# Reading the interface between a minibinder and thiamine kinase

The starting design is a 68-residue minibinder with three helices. It lays its first helix across thiamine kinase from Tolumonas, while the other two add contacts at the flanks. Every structure here, like every effect on binding, is predicted by computation rather than measured.

Target sequence: MIISALPAPYDQAEATLLVQGLTNSAYRLQLRGTRYFYRQGIAQPETLFIDRQQERQALRIAADAGLLPRIHYHSADGQQLVLAWCDEPAWSMAAFSSDEGITRLGALAARVHALPASLKQLTLSDYLQRFTASLPSLPAELLSRIDHLQAMLQALPPTRAVFCHNDINPANLLGKKPWLIDWEYAAMGDPAFELAGICRAGQLSDEQLRQLVSVYQTAGGGCAAERVVKMLPVVDMISLLWCEKMRLLRSDARYDVLRQQLYGVVLQRSVL

Starting binder: MKREDLLISLFFNPIKYYQKGFITEENADKLVDFLAEERNNSDDSDSEESIKKLMKKYDKLMEKFERR

Predicted structure:
């Protein structure tokens, strides 16, 4: 098919739909032997806490730093994004959690966190509050756990906010370089939250967490392993709250399964 | 590592891949079904061997389903 809403020459490309849903839509574009990746943004990105102006800033900086395939087009409202096509596969779960993968991830995180301070700051306390305000009927037990996390966050020593991707997982890493894609949640933030997110994406053990942080520190990153450990339940809560939000928006059985499993993780930790 | 903890991350993975367009929705559903069957196999142990076997089976299926 043709996507006439794109500017020339992309309005003449053969488009193949790859994904369509409540989140972004993605297409492969074929134009005269050249392929492109096209992302069409969801109609109301703020409902998923996406700030397209922050994404634009992050994409530009990431591309200039060699972390992202070339940007061929980016619409003024940030909803249309055309990237160079990448033939290399996304990382496997095993590669992400391997010793080599952890070494590469620690170095990558340090490289990302060294990018210029240029984005709005994400305060995790505010982020949790945005979730609770947007979700109508959270159980009292869950609200109590959120209050405990808020108190923990308030008590943490201040740390310098750094340029964070906030969604580092196997699906966002392409090839050997690697390319790091999908910067729509990028913000200035706590490096410990990013590292904890990596730990949860790969289900890293405590030993692997300490290896990740050791590599990160050697590569110039400033973050203590103990702070990363404190952020693990925050990552778990946010993952659960995302599943609740997606379940309400989409009624998708995949999020029901995740939701049930994450409830067990989140509630069991505070019992002890 | 507990087998159940690994399953949580594995359940996220097909969702993330589908959202990027790396696999079809049908194949994402097949991966979710595979993981649901593995979860229901409650007699499997938290042994390193069991965990490695689960990861290997999953990665083989994902590699097969990944678009070119």
């Amino acid at each position: 098919m043709i996507i006439s809403a794109l500017p020339a020459p992309y309005d003449q490309a053969e488009a193949t739909l790859l994904v369509q849903g409540l989140t972004n839509s993605a297409y492969r574009l074929q134009l005269r032997g050249t392929r492109y990746f096209y992302r069409q943004g969801i109609a109301q990105p703020e409902t998923l806490f996406i700030d397209r102006q922050q994404e634009r800033q992050a994409l530009r900086i990431a591309a200039d730093a060699g972390l992202l395939p070339r940007i061929h087009y980016h619409s003024a409202d940030g909803q249309q994004l055309v990237l160079a096509w990448c033939d290399e596969p996304a990382w496997s779960m095993a590669a992400f959690s391997s010793d080599e993968g952890i070494t590469r991830l620690g170095a990558l995180a340090a490289r990302v966190h060294a990018l210029p301070a240029s984005l709005k700051q994400l305060t995790l306390s505010d982020y949790l509050q945005r979730f609770t305000a947007s979700l109508p009927s959270l159980p009292a037990e869950l609200l109590s756990r959120i209050d405990h996390l808020q108190a923990m966050l308030q008590a943490l020593p201040p740390t310098r906010a750094v340029f964070c991707h906030n969604d580092i997982n196997p699906a966002n890493l392409l090839g050997k370089k690697p390319w790091l894609i999908d910067w729509e949640y990028a913000a200035m933030g706590d490096p410990a939250f990013e590292l904890a997110g990596i730990c949860r994406a790969g289900q890293l053990s405590d030993e692997q967490l300490r290896q990740l942080v050791s590599v990160y520190q050697t590569a110039g990153g400033g973050c203590a392993a103990e702070r990363v450990v404190k952020m693990l339940p925050v990552v778990d809560m946010i993952s659960l709250l995302w599943c609740e939000k997606m379940r309400l928006l989409r009624s998708d059985a995949r999020y029901d399964v995740l939701r049930q499993q994450l409830y067990g993780v989140v509630l069991q930790r505070s019992v002890l | 590592m507990k087998r159940e903890d690994l399953l949580i991350s594995l359940f996220f993975n097909p969702i993330k891949y589908y959202q990027k367009g790396f696999i079809t929705e049908e194949n994402a559903d097949k991966l979710v079904d595979f993981l649901a069957e593995e979860r229901n196999n409650s007699d499997d142990s938290d042994s390193e061997e069991s965990i490695k076997k689960l990861m290997k089976k999953y990665d083989k299926l994902m590699e097969k389903f990944e678009r070119r």

On helix 1, binder I8, F11, F12 and I15 cover a largely hydrophobic patch around target L258 and L262, while binder K16 and K20 reach target D167 and D182. Helix 2 faces target R254, and helix 3 rests against target M93. Each step makes two replacements in the current lead, the best binder so far, and they carry forward only if predicted binding improves.

## Helix 1 and its neighbours

What happens with Y to W at position 17 and F to Y at position 22? The pair is predicted to impair binding. On helix 1, binder W17 still lies against target A90 and A171 but lacks the tyrosine's hydrogen bond to the target W91 backbone. In the following loop, binder Y22 trades contact with target L174 for a hydrogen bond to the A171 backbone, and binder E66 loses its bond to target A90. The missing bond at position 17 is a plausible cost.

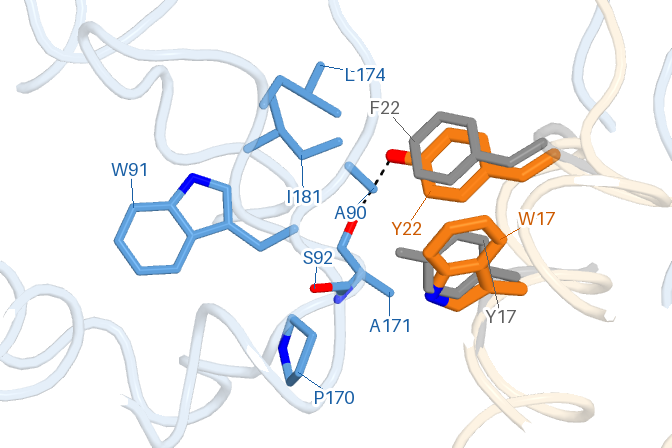
Y to W at position 17 and F to Y at position 22, with old side chains gray, new ones orange, and target residues including A90, W91 and A171 blue. These views use one predicted model apiece and draw its polar contacts as dashes; some don't hold up in repeat predictions, and the text doesn't count them.

How about F to Y at position 11 with Q to E at position 19, both on helix 1? Predicted binding stays about the same. Binder Y11 keeps target V257 and Q261 but leaves L258. Binder E19 exchanges a hydrogen bond to target Y255 for one to the target L22 backbone and meets target G21, so gains may offset losses.

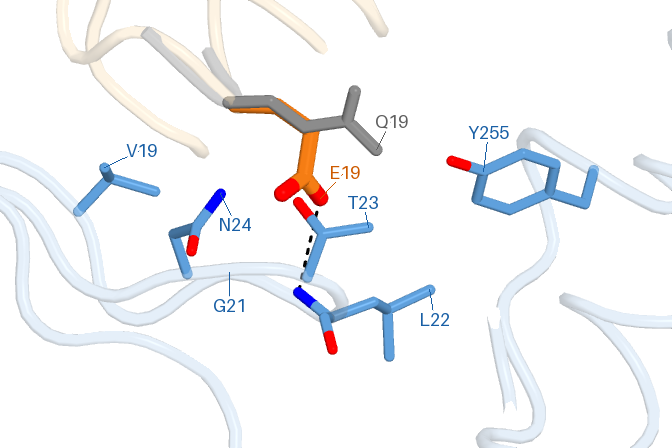
Q to E at position 19, with target G21, L22 and Y255.

What follows from K to E at position 20 and Y to L at position 58? Binding is predicted to be severely impaired, and the binder cannot be placed reliably. Binder K20 had a salt bridge with target D182 and a hydrogen bond to N172, while binder Y58, on helix 3, leaned on target M93. A glutamate facing an aspartate could be repelled, although losing the ring may also matter.

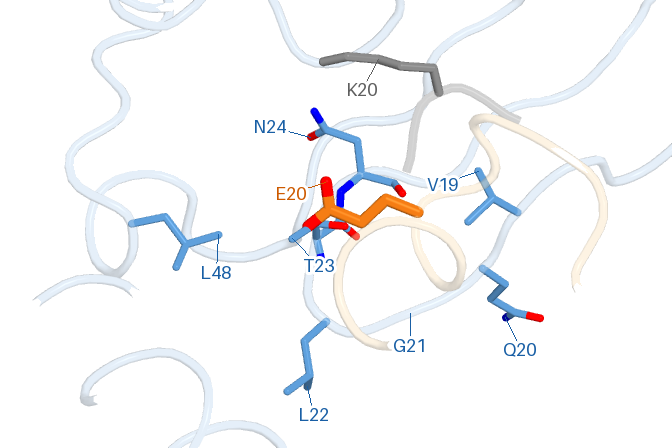
K to E at position 20, with the variant laid onto the earlier design's pose and target V19, Q20 and T23 drawn.

And I to Q at position 15 with K to A at position 20? This too is predicted to impair binding greatly, leaving no trustworthy pose. Binder I15 had nestled against target R254, Y255 and L258, a setting that polar glutamine may suit poorly. Alanine cannot reproduce the lysine's polar bonds. Both steps that remove binder K20 suggest it matters, but neither isolates it.

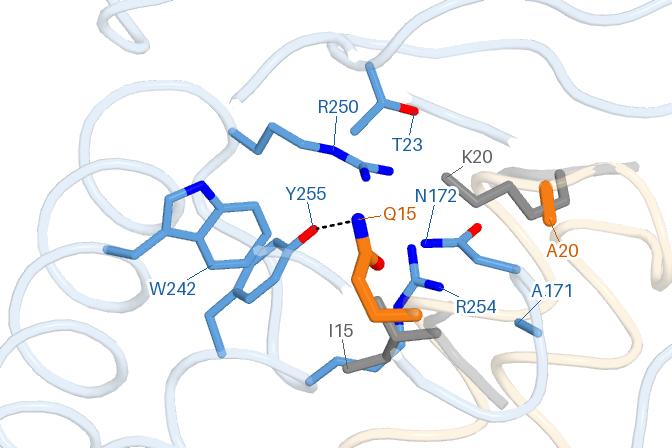
I to Q at position 15 and K to A at position 20, with target N172, R254 and Y255.

Where do K to M at position 16 and F to I at position 22 take the design? They are predicted to impair binding. Binder M16 stays against target N169 without the salt bridge to D167, and binder I22 keeps target A90 and A171 but misses L174. Binder Y17 and K20 gain contacts, while binder F12, N13 and D59 lose some. A branched side chain may fit position 22 less well than a flat ring.

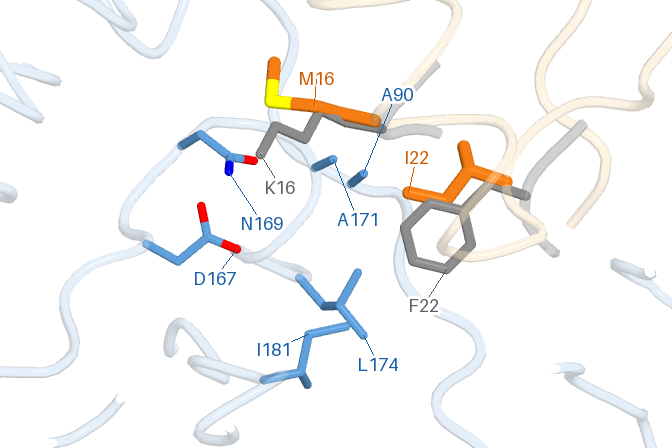
K to M at position 16 and F to I at position 22, with target D167, N169, A171 and L174.

Does Y to L at position 18, together with R to D at position 67, change anything? Very little, according to the prediction. Leucine on helix 1 covers target V19 as tyrosine did. In the binder's tail, D67 gives up the arginine's packing and hydrogen bond with target L18 and only grazes target R28, suggesting that this attachment is dispensable.

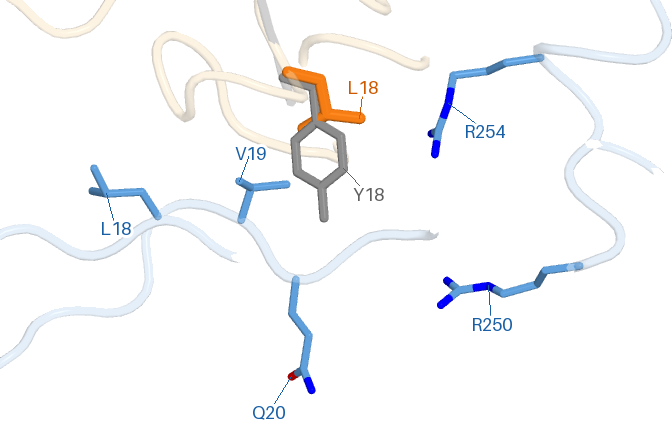
Y to L at binder position 18, with target L18, V19 and Q20.

What comes of K to G at position 16 and E to D at position 25? Modelled binding is essentially unchanged. Binder G16 loses target D167 and N169 and merely brushes A171, while binder D25, on helix 2, preserves the salt bridge to target R254. Binder S9 adds packing against target Q203. The lysine's salt bridge apparently contributes less than one might expect.

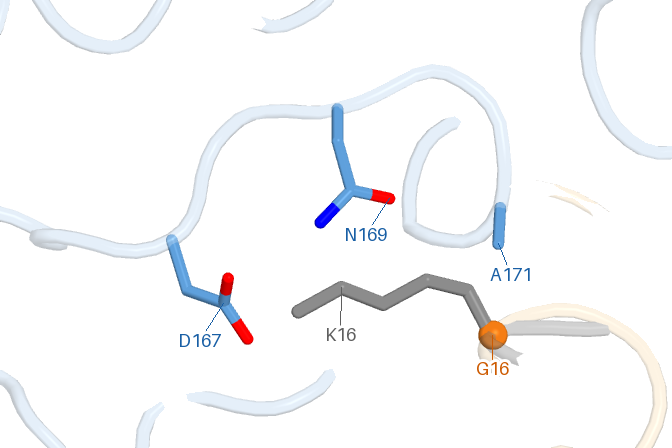
K to G at position 16, with target D167, N169 and A171.

How does the design respond to N to L at position 13 and G to F at position 21? The step is predicted to impair binding sharply, and the pose becomes uncertain. Binder N13 had touched target M93, while binder G21, just beyond helix 1, skimmed target L18 and V19. Glycine permits turns that other residues resist, so phenylalanine might distort or crowd the loop, but there are no dependable new contacts to check.

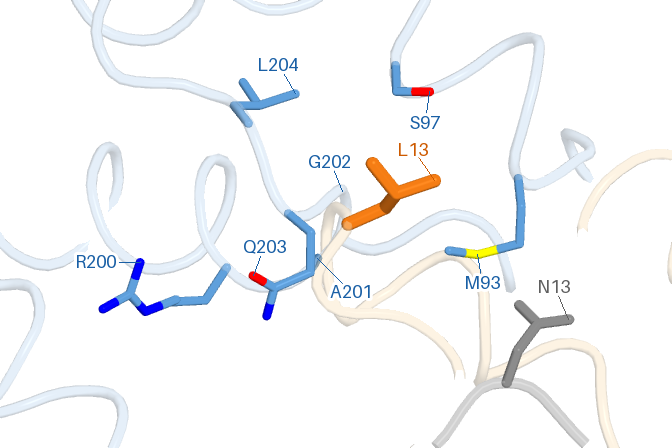
N to L at position 13, with the variant laid onto the earlier design's pose and target M93, R200 and A201 drawn.

Near the start of helix 1, what do D to N at position 5 and L to K at position 7 do? Predicted binding holds roughly level, though the pose shifts. Binder N5 remains at the fringe of target Q203. Binder L7 hardly reached target Q261, whereas K7 meets target R200, Q203 and V265, with a backbone hydrogen bond to Q203. Repulsion from target R200 and R269, plus contacts lost farther along the helix, may cancel the gains.

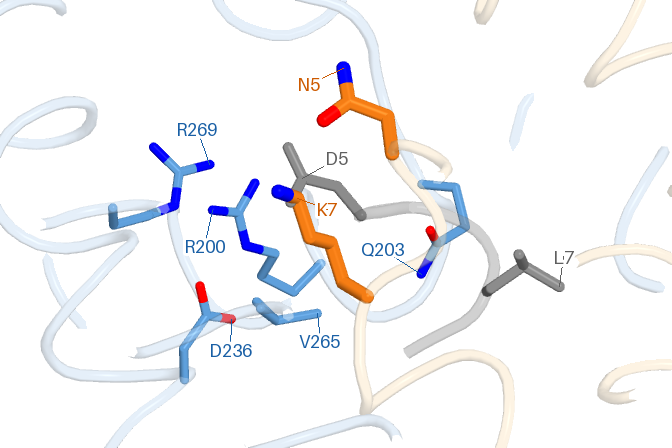
D to N at position 5 and L to K at position 7, with the old binder laid onto the new pose beside target R200, Q203 and R269.

## The flanks at target R254 and M93

On helix 2, what is the effect of E to H at position 25 and D to K at position 29? They are predicted to impair binding heavily. The original acids formed salt bridges with target R254. Binder H25 manages a hydrogen bond to it, and binder K29 finds no lasting partner. Removing the negative charge around an arginine while adding a positive one is a likely explanation.

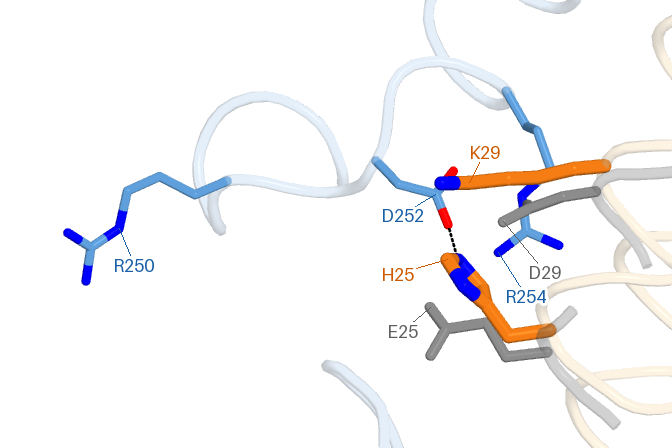
E to H at position 25 and D to K at position 29, with target R250, D252 and R254.

What if E to Y at position 25 comes with E to Q at position 66? Binding is predicted to be impaired. Binder Y25 lies against target R254 without a salt bridge, and binder Q66, in the tail, loses its hold on target P89 and the A90 backbone. Binder S9 also swaps its hydrogen bond with target Q203 for one to the A201 backbone. These contacts do not single out a cause.

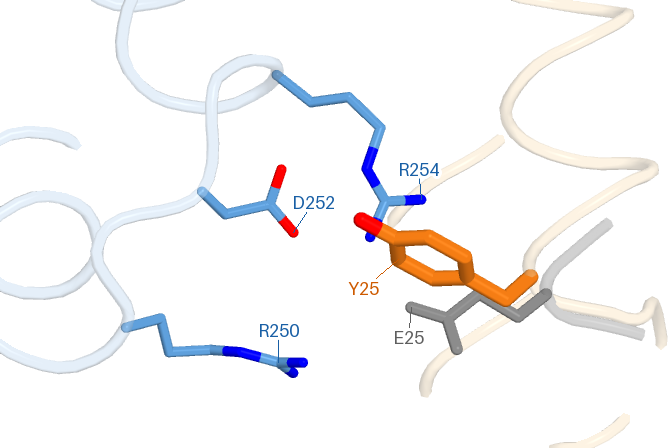
E to Y at position 25, with target R250, D252 and R254.

What should we expect from M to E at position 1 and D to L at position 59? Together they are predicted to impair binding by a wide margin. At the binder's tip, E1 drops the methionine's contact with target Q203. On helix 3, binder D59 had hydrogen-bonded to the backbone of target M93 and A94, which L59 scarcely reaches. Aspartate is well suited to capping the start of a target helix, and leucine cannot do so, which may explain the loss.

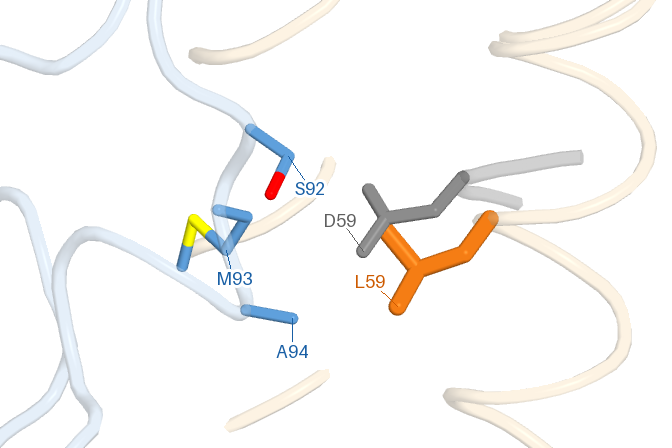
D to L at position 59, with target S92, M93 and A94.

How do R to P at position 39 and E to D at position 66 fare? This pair is predicted to impair binding. Binder R39 had rested on target Q261, and binder E66 on target P89 and A90; neither successor keeps a steady contact. Proline lacks the backbone hydrogen needed for regular helical bonding, so it may also disturb helix 2.

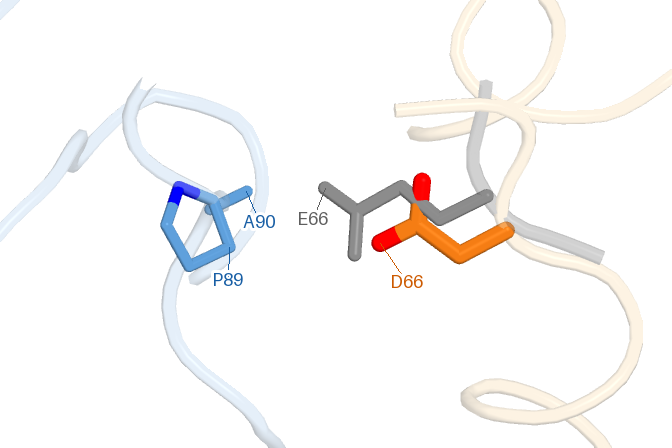
E to D at position 66, with target P89 and A90.

What about E to L at position 4 and L to I at position 10, both on helix 1? The step is predicted to impair binding greatly. Binder E4 had only grazed target Q261, and L4 has no regular partner. Binder I10 sits against target M93 just as leucine did, and binder S9 gains packing against target Q203. The contacts do not explain so large an effect.

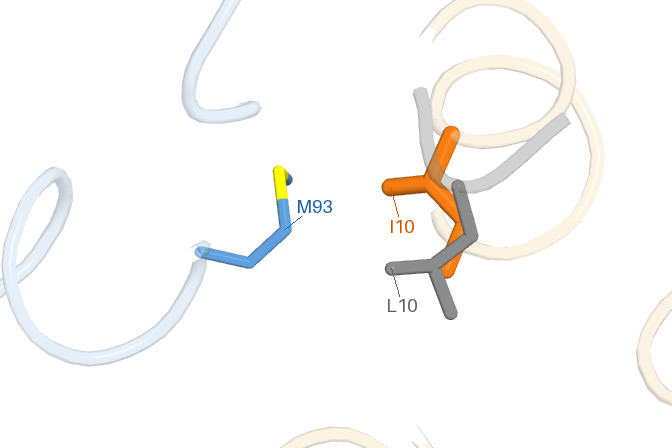
L to I at position 10, with target M93.

## Around target L258 and A171, and out to the rim

Where do F to H at position 11 and F to Y at position 22 leave us? They are predicted to improve binding, and this variant becomes the current lead. Binder H11 keeps target V257 and L258, leaves Q261 and adds a hydrogen bond to the R254 backbone. Binder Y22 again trades target L174 for a bond to the A171 backbone, while binder E66 loses its bond to target A90. Rings that both pack and hydrogen-bond may suit these spots. Since Y22 also appeared in the first step, the opposite outcomes probably reflect its companions, W17 there and H11 here.

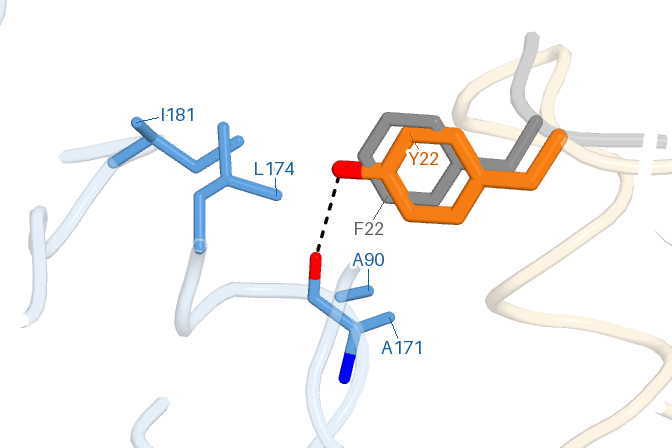
F to Y at position 22, with target A90, A171 and L174.

What happens with K to R at position 16 and V to I at position 32? Binding is predicted to improve, so both join H11 and Y22 in the current lead. Binder R16 lies against target N169 without the lysine's salt bridge to D167. On helix 2, binder I32 meets target R254 as valine did. The larger side chains may fit more snugly, but no new contact accounts for the gain, and neither can be credited alone.

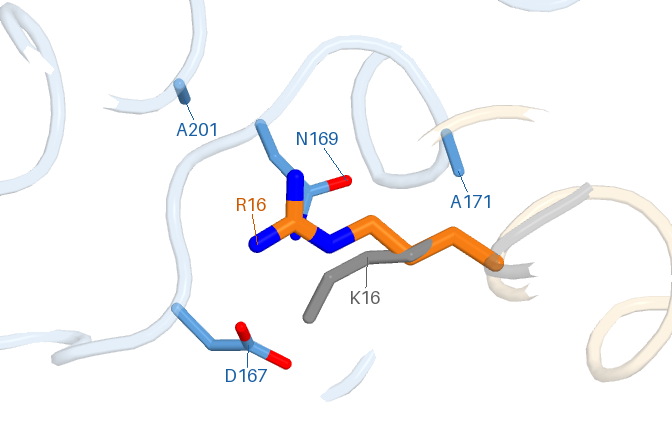
K to R at position 16, with target D167, N169 and A171.

How does the current lead take E to L at position 25 and E to K at position 66? Predicted binding is about the same, so neither is kept. Binder L25 retains packing against target R254 but loses the salt bridge, while binder K66 gains a hydrogen bond to the target A90 backbone. That gain may offset the loss, or binder D29 may be enough to pair with the arginine.

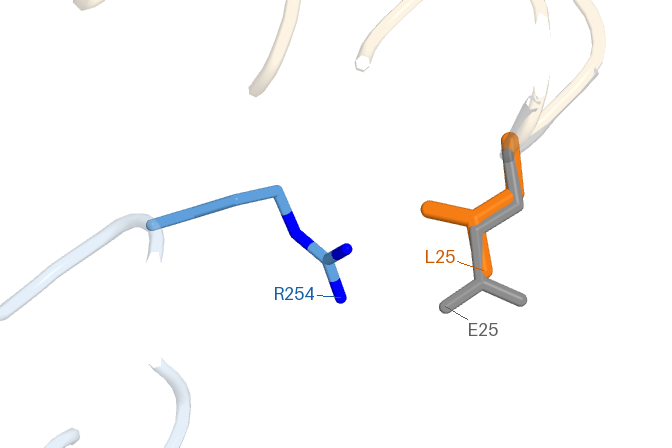
E to L at position 25, with target R254.

What do D to M at position 5 and Q to L at position 19 bring? They are predicted to impair binding. In the current lead, binder D5 touches target Q203 and forms a salt bridge with R269; M5 instead spreads over target R200, Q203 and V265. Binder L19 loses the hydrogen bond to target Y255, and binder M1 leaves target Q203. The extra packing seems not to repay the lost polar bonds.

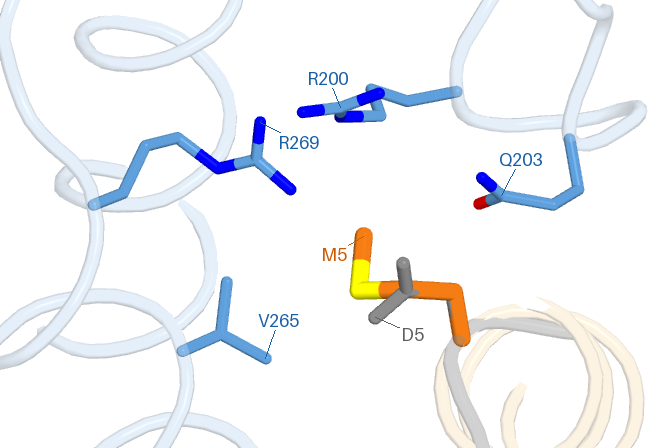
D to M at position 5, with target R200, Q203, V265 and R269.

## The whole interface

The best design carries F to H at position 11, K to R at position 16, F to Y at position 22 and V to I at position 32. It is predicted to bind far better than the start, with a confidently modelled interface.

Final binder: MKREDLLISLHFNPIRYYQKGYITEENADKLIDFLAEERNNSDDSDSEESIKKLMKKYDKLMEKFERR

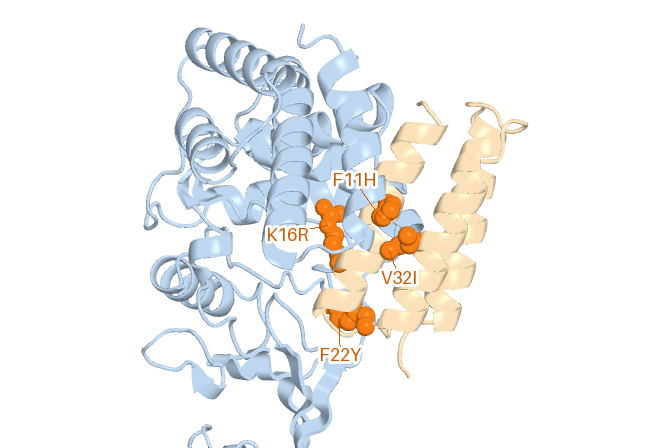
The final complex, with the target pale blue, the binder pale orange and the side chains that differ from the start as orange spheres.

So what does this target want from a binder? The predictions favor a helix that lays hydrophobic I8, F12 and I15 on the surface around target Y255, L258 and L262. Beside them, they favor rings that also hydrogen-bond to the target backbone: histidine at binder position 11 and tyrosine at 17 and 22. Arginine at 16 and isoleucine at 32 are favored as a pair. The likely polar anchors are binder K20 at target D182, an acid such as binder D29 at target R254, and binder D59 at the backbone of target M93 and A94. Binder positions 18 and 67 appear more forgiving.

The predictions argue against removing or reversing those anchors' charges. They also counsel caution with a polar residue at binder position 15, tryptophan at 17, bulk at 21, proline in helix 2, and even mild-looking changes at 4 and 10. Because every replacement came with a partner, each preference for a single position remains an inference.